The target was an anti-anti-sigma factor from Gammaproteobacteria.

Target sequence: MQSGEVLAGCVEQIFYLRFTGDVRLPWCVSLEDYCNHVLQNKAVDSLLVDLSQSENLDSTTLGILAKIGIAAKSKLGSVPSIYLDDAGIERLLASMGFTAIFNVYRLPPPALPQLPVLPILDVVEDEMQDSVIDAHRALMQMNQRNSEQFESLVETLEQSRDQARNHKHDHKHDHKQGNETP

Starting minibinder sequence: MPSVEDFNAEDQAFIRRLAKNVREVHGRDASREKIRKVLRVWANSPEVQRLGITGAELEDIIYRLPHA

Backbone model:
Amino acid sequence: MQSGEVLAGCVEQIFYLRFTGDVRLPWCVSLEDYCNHVLQNKAVDSLLVDLSQSENLDSTTLGILAKIGIAAKSKLGSVPSIYLDDAGIERLLASMGFTAIFNVYRLPPPALPQLPVLPILDVVEDEMQDSVIDAHRALMQMNQRNSEQFESLVETLEQSRDQARNHKHDHKHDHKQGNETP
Amino acid sequence: MPSVEDFNAEDQAFIRRLAKNVREVHGRDASREKIRKVLRVWANSPEVQRLGITGAELEDIIYRLPHA
């Protein structure tokens, strides 16, 4: 299994994303930040996502792709494209409702220009937690089946985040002599 | 106007595979506009450039290609 990478770039007003191997959580904030930057600041008119060399995509990455696709459709006025080669990934995308957001082709994409590897941003734990939760809420908003599938996970993630942030606050007060002023 | 039969076996296979995918995604009656948008991302690919035809000619070939 090859470790995962995201390659990205703009060529002739087309925004390209290529996923290789097994792209996982560390890429998610970098991917979303870069894509938002391109959609806001570059003269592009279409988005092409190449999944033909992807071995696996976790649900957080899928949620980020959904957010990016929705933003691209809204900002660019064109339906973004996914090219893929694997029937399993095709069925996964269809089952999660991606065909409502993307034109999905069971065909390897055209030979892409050389694209740089997207650098992984060093983000704090709170930012990563928020990104994971937001990605899954994006999947949930796509249809009822996704909502039912991820509801329990999102509830657990939100509770864990809230407890961690409250615990840090309580530790500071406890360290300063226990009782808070009434 | 070139026809798909004017190309060698490799190029014919590529054209037919592309047309099949366009029709699966955009419907049996895919408009010339939808075909043109798909072909734009392929314009600089080696597969299309070696055909030696214009984008408009390739659009016509795909549009007219018999379904099934």

Every structure and effect described here was computed, resting on a prediction of how well the chains fit together rather than on a measurement.

The first design carried the mutation R40N and ranked far lower than the starting binder. R40, on the binder's second helix, had formed a salt bridge with target D45 and a hydrogen bond to the backbone of target E12. With asparagine in its place, the binder could not be positioned reliably on the target. Asparagine can donate hydrogen bonds, but it is short and uncharged, so it probably could neither span the distance nor complement the aspartate.

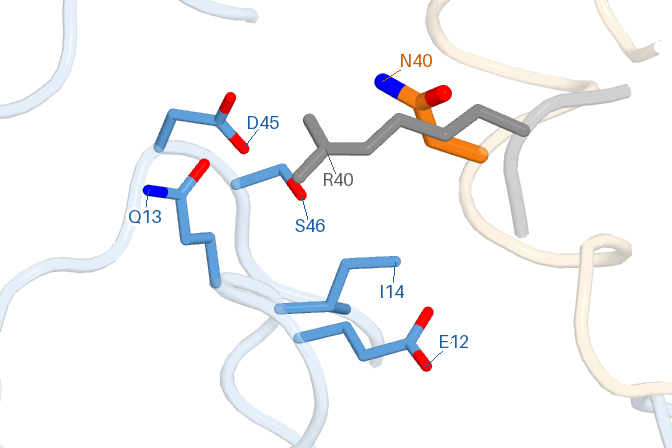
R40N beside target E12, I14 and D45, with the old side chain in gray, the new one in orange and target residues in blue. These views use one predicted model apiece and draw its polar contacts as dashes; the text counts only contacts that most of the models share.

R40A, at the same position, was predicted to destabilize the complex severely, and it too left the binding mode uncertain. Alanine suits a helix well, but its methyl group offers nothing to target D45 or the E12 backbone. The loss of arginine's interactions was therefore a likelier cause than any peculiarity of asparagine.

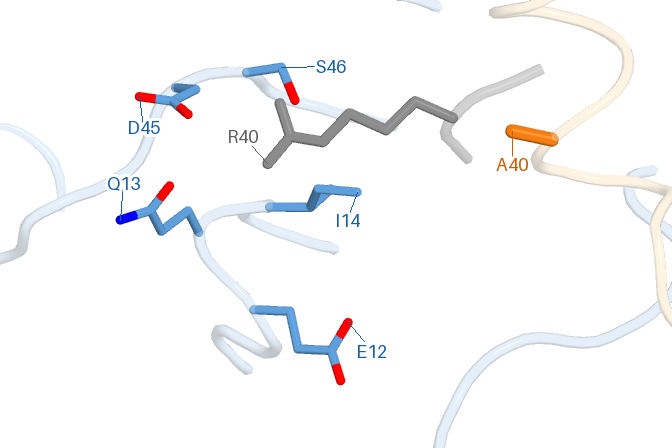
R40A with target E12, Q13, I14, D45 and S46.

With V41S, the design ranked lower than the starting binder. V41, also on the second helix, had packed against target L48. Serine instead lay against target P110, and its backbone formed a hydrogen bond with that of target A111, while binder W42 lost its contact with target L107. The small polar side chain apparently gave up hydrophobic packing that the new contacts did not repay.

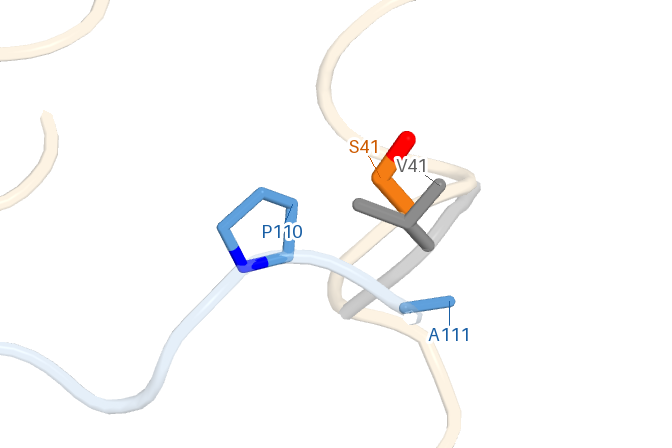
V41S near target P110 and A111, with the old binder superimposed on the new pose.

The mutation V25H brought a large predicted destabilization. From the binder's first helix, V25 had rested against N103 and Y105 on a strand of the target, whereas the histidine design yielded no dependable arrangement of the two chains. An imidazole ring is larger and more polar than valine's side chain, and either property could have spoiled a close fit against the tyrosine.

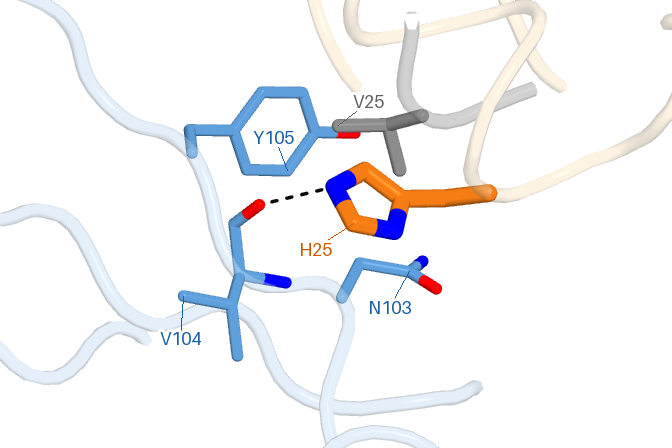
V25H alongside target N103, V104 and Y105.

The V41L design ranked below the starting binder. Leucine kept the contact that valine had made with target L48 and reached target I14 as well, so the contacts alone did not explain the decline. The site may have been sensitive to shape, with the longer side chain fitting less comfortably even though it touched more of the target.

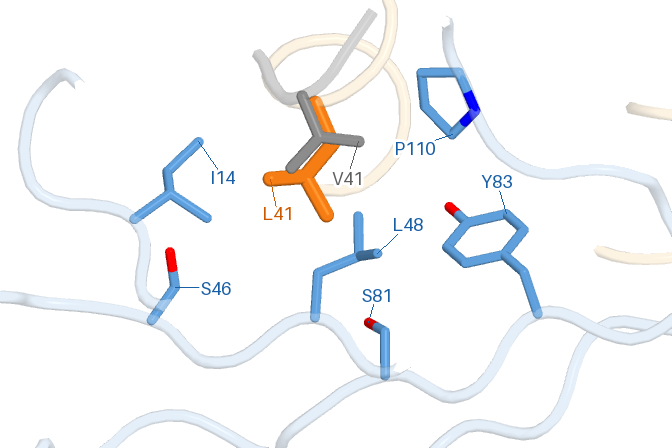
V41L among target I14, L48, Y83 and P110.

V41T was also predicted to destabilize the complex. Threonine has nearly the shape of valine, with a hydroxyl in place of one methyl group, yet it only grazed target L48 and Y83 where valine had packed against L48. Taken with serine and leucine, this suggested that the position needed both a compact shape and a nonpolar surface.

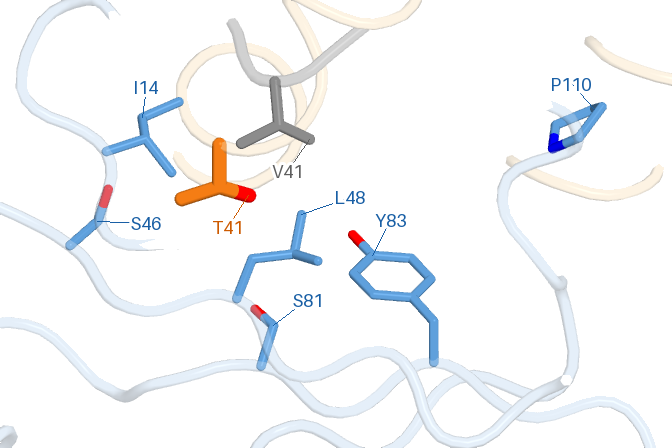
V41T among target I14, L48, Y83 and P110.

Q49K left the ranking essentially unchanged. Neither glutamine nor lysine at this position on the binder's third helix made lasting contact with the target, so the added charge presumably had no partner to attract or repel. The mutation was not kept, and the starting binder remained the best design so far.

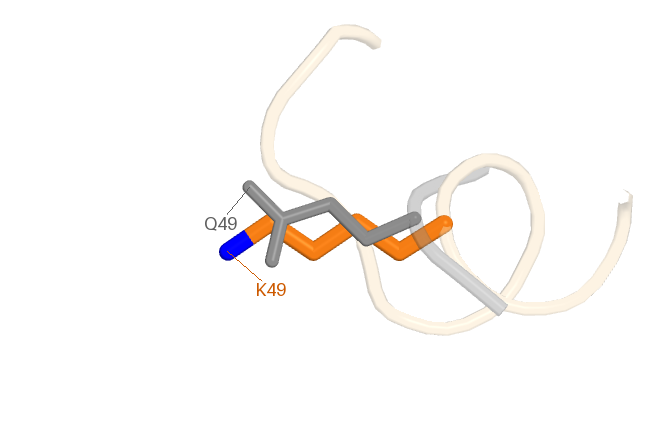
Q49K, with no target residue close enough to be drawn.

The design with N21Q ranked higher than the starting binder. N21, on the first helix, had formed a hydrogen bond to the backbone of target R106. Glutamine preserved that bond and also packed against target Y105 and R106. Its extra methylene group probably let the side chain lie along the target strand while still presenting an amide to the backbone. N21Q was carried forward in the best design so far.

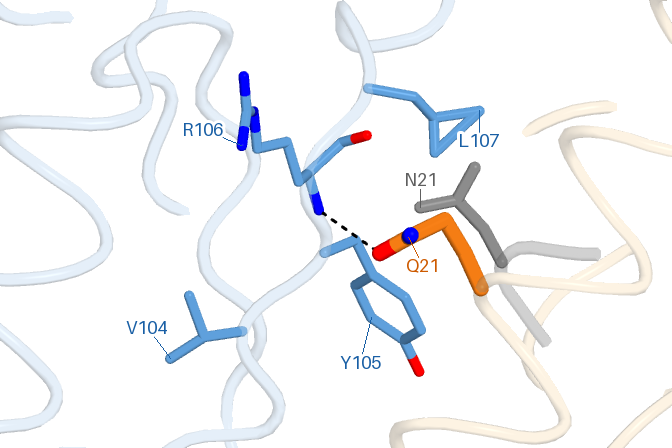
N21Q alongside target V104, Y105, R106 and L107.

On that background, S45E was predicted to destabilize the complex greatly. Binder S45, in the loop after the second helix, had sat against target P110, but with glutamate no convincing complex emerged. A proline ring offers no compensation for a nearby charge, and the longer side chain may also have crowded a spot where serine had fitted closely.

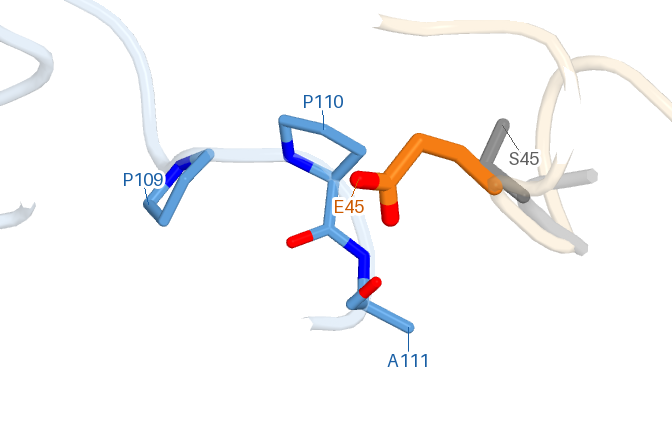
S45E near target P109, P110 and A111, with the variant superimposed on the earlier design's pose.

E24K was predicted to stabilize the complex relative to the best design so far. E24, on the binder's first helix, had made no persistent contact with the target, whereas lysine formed a salt bridge with E90 on a target helix. Reversing the charge plausibly turned an unhelpful neighbor of that glutamate into a partner. The mutation was retained together with N21Q.

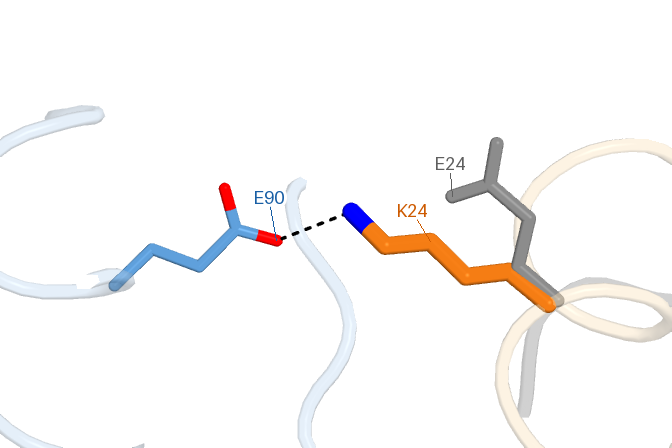
E24K and target E90.

Adding P66V raised the ranking above that of the N21Q/E24K design. This position on the binder's fourth helix had no consistent contact with the target as either proline or valine, so the interface offered no explanation. Proline lacks the backbone amide hydrogen used in helical hydrogen bonding, and replacing it may have helped the binder's own structure. N21Q/E24K/P66V became the best design so far and the basis for subsequent mutations.

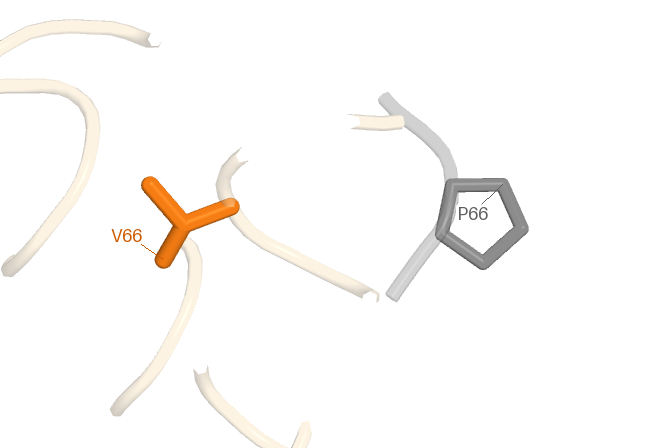
P66V, with the old binder superimposed on the new pose and no target residue close enough to be drawn.

The L18N design ranked much lower than the best design so far. On the binder's first helix, leucine and asparagine alike only brushed target L107, and the differences appeared elsewhere. Binder R17 lost a salt bridge that it had by then formed with target D85, and binder W42 no longer packed against target L107. L18 may thus have served mainly to hold other interface residues in place, a role for which a small polar amide would be poorly suited.

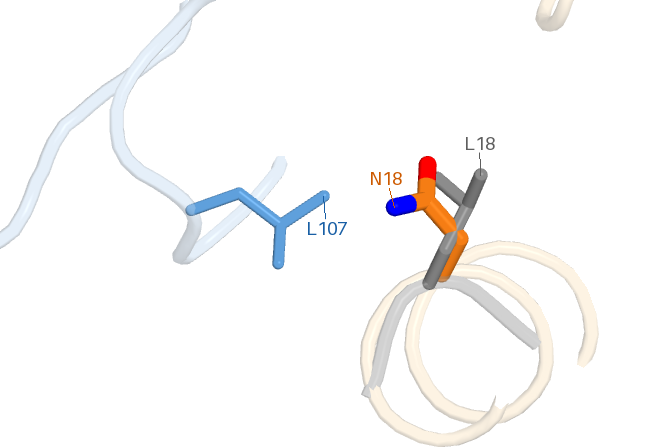
L18N and target L107.

A large predicted destabilization followed from V41Y. In the best design so far, binder V41 lay against both L48 and P110 of the target, but the tyrosine design could not be placed with any certainty. The aromatic ring was probably too bulky for the space between them, in keeping with the lower ranking of leucine at this position.

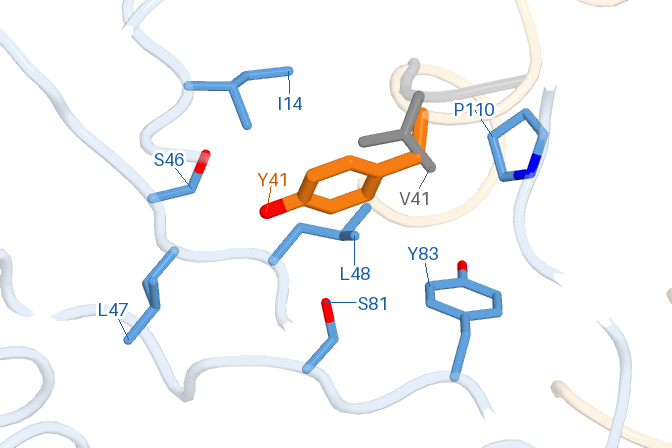
V41Y among target I14, L48, Y83 and P110, with the variant superimposed on the earlier design's pose.

R17M ranked far below the best design so far. R17, on the binder's first helix, had combined packing against target L107 with the salt bridge to target D85. The methionine design had no well-defined binding mode. Methionine can imitate the long nonpolar stem of arginine but not its charged tip, which suggested that hydrophobic contact alone was insufficient here.

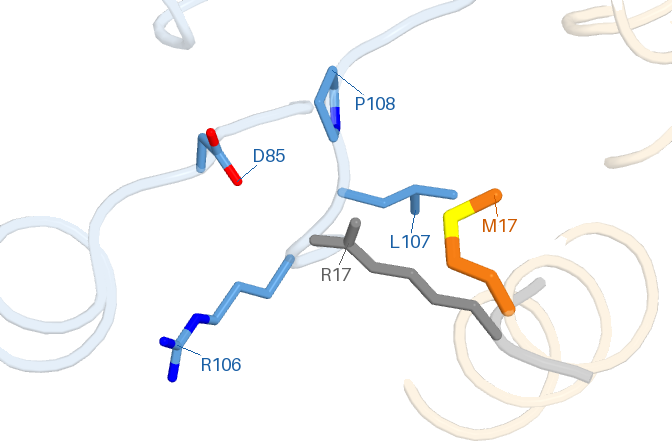
R17M near target D85, R106, L107 and P108, with the variant superimposed on the earlier design's pose.

R17Y was likewise predicted to be strongly destabilizing. The binder adopted a different pose, in which tyrosine lay against target D33, Y34 and H37, in place of arginine's partners D85 and L107. These contacts belonged to another arrangement of the complex and were not additions to the existing interface. Like methionine, tyrosine lacked the positive charge that seemed to help anchor the first helix.

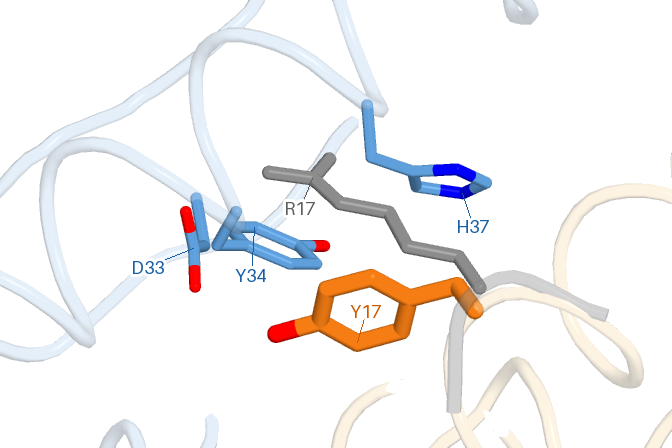
R17Y with target D33, Y34 and H37, with the old binder superimposed on the new pose.

With L18I, the ranking fell far below that of the best design so far. Isoleucine touched target L107 as lightly as leucine had, but binder R17 lost its salt bridge with target D85, binder W42 its hydrogen bond to target Y83, and binder S45 its packing against target P110. Because isoleucine is as large and as hydrophobic as leucine, shape was the likely difference. Branching next to the backbone may have disturbed the seating of the helices, consistent with the supporting role inferred from L18N.

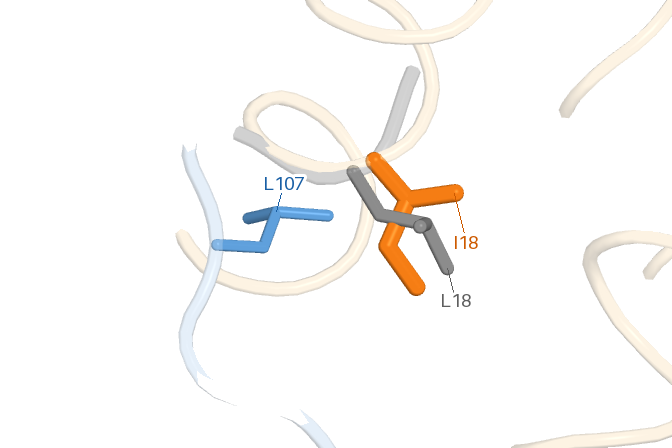
L18I and target L107.

The R40K design ranked lower than the best design so far. There, binder R40 packed against target I14 in addition to bonding with target D45 and the E12 backbone. Lysine kept only a marginal contact with D45. Its positive charge may explain why the penalty was smaller than those of asparagine and alanine in the starting binder, but its shorter side chain and lone amino group apparently could not engage several partners as arginine's broad guanidinium group had.

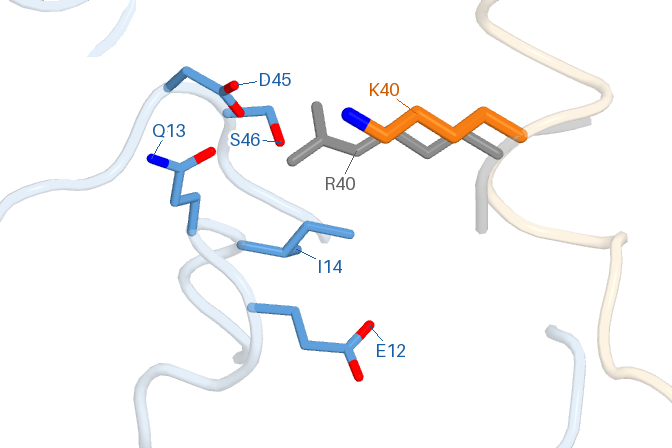
R40K with target E12, Q13, I14, D45 and S46.

The best design overall was N21Q/E24K/P66V. It ranked far higher than the starting binder, and its interface was predicted with confidence.

Final minibinder sequence: MPSVEDFNAEDQAFIRRLAKQVRKVHGRDASREKIRKVLRVWANSPEVQRLGITGAELEDIIYRLVHA

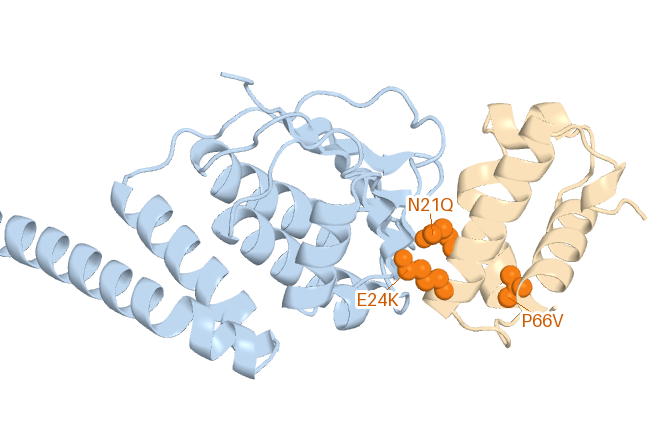
The whole final complex, with the target in pale blue, the binder in pale orange and the side chains of N21Q/E24K/P66V as orange spheres.

For this target, the predictions favored a binder that covered a largely nonpolar surface and paired positive charges with the acidic residues around it. Arginine was preferred at binder position 40, facing target D45, I14 and the E12 backbone, and at position 17, facing target D85 and L107. Lysine at position 24 complemented target E90. Along the target strand bearing Y105, the favored residues were glutamine at binder position 21, which combined packing with a hydrogen bond to the R106 backbone, and valine at position 25. Binder H26 and V38 also engaged target Y105, and binder W42 contacted target Y83, L107, P109 and P110, although these three positions were never varied.

Close fit appeared to matter as much as charge. The predictions favored compact, nonpolar valine at binder position 41 against target L48 and P110, serine over glutamate at position 45, and leucine at position 18 despite its slight direct contact. Away from the interface, valine was preferred to proline at position 66. The changes to avoid, on these predictions, were replacing either R17 or R40, putting a larger or more polar side chain at 25 or 41, placing a long acidic side chain beside target P110, and altering the shape or polarity of L18.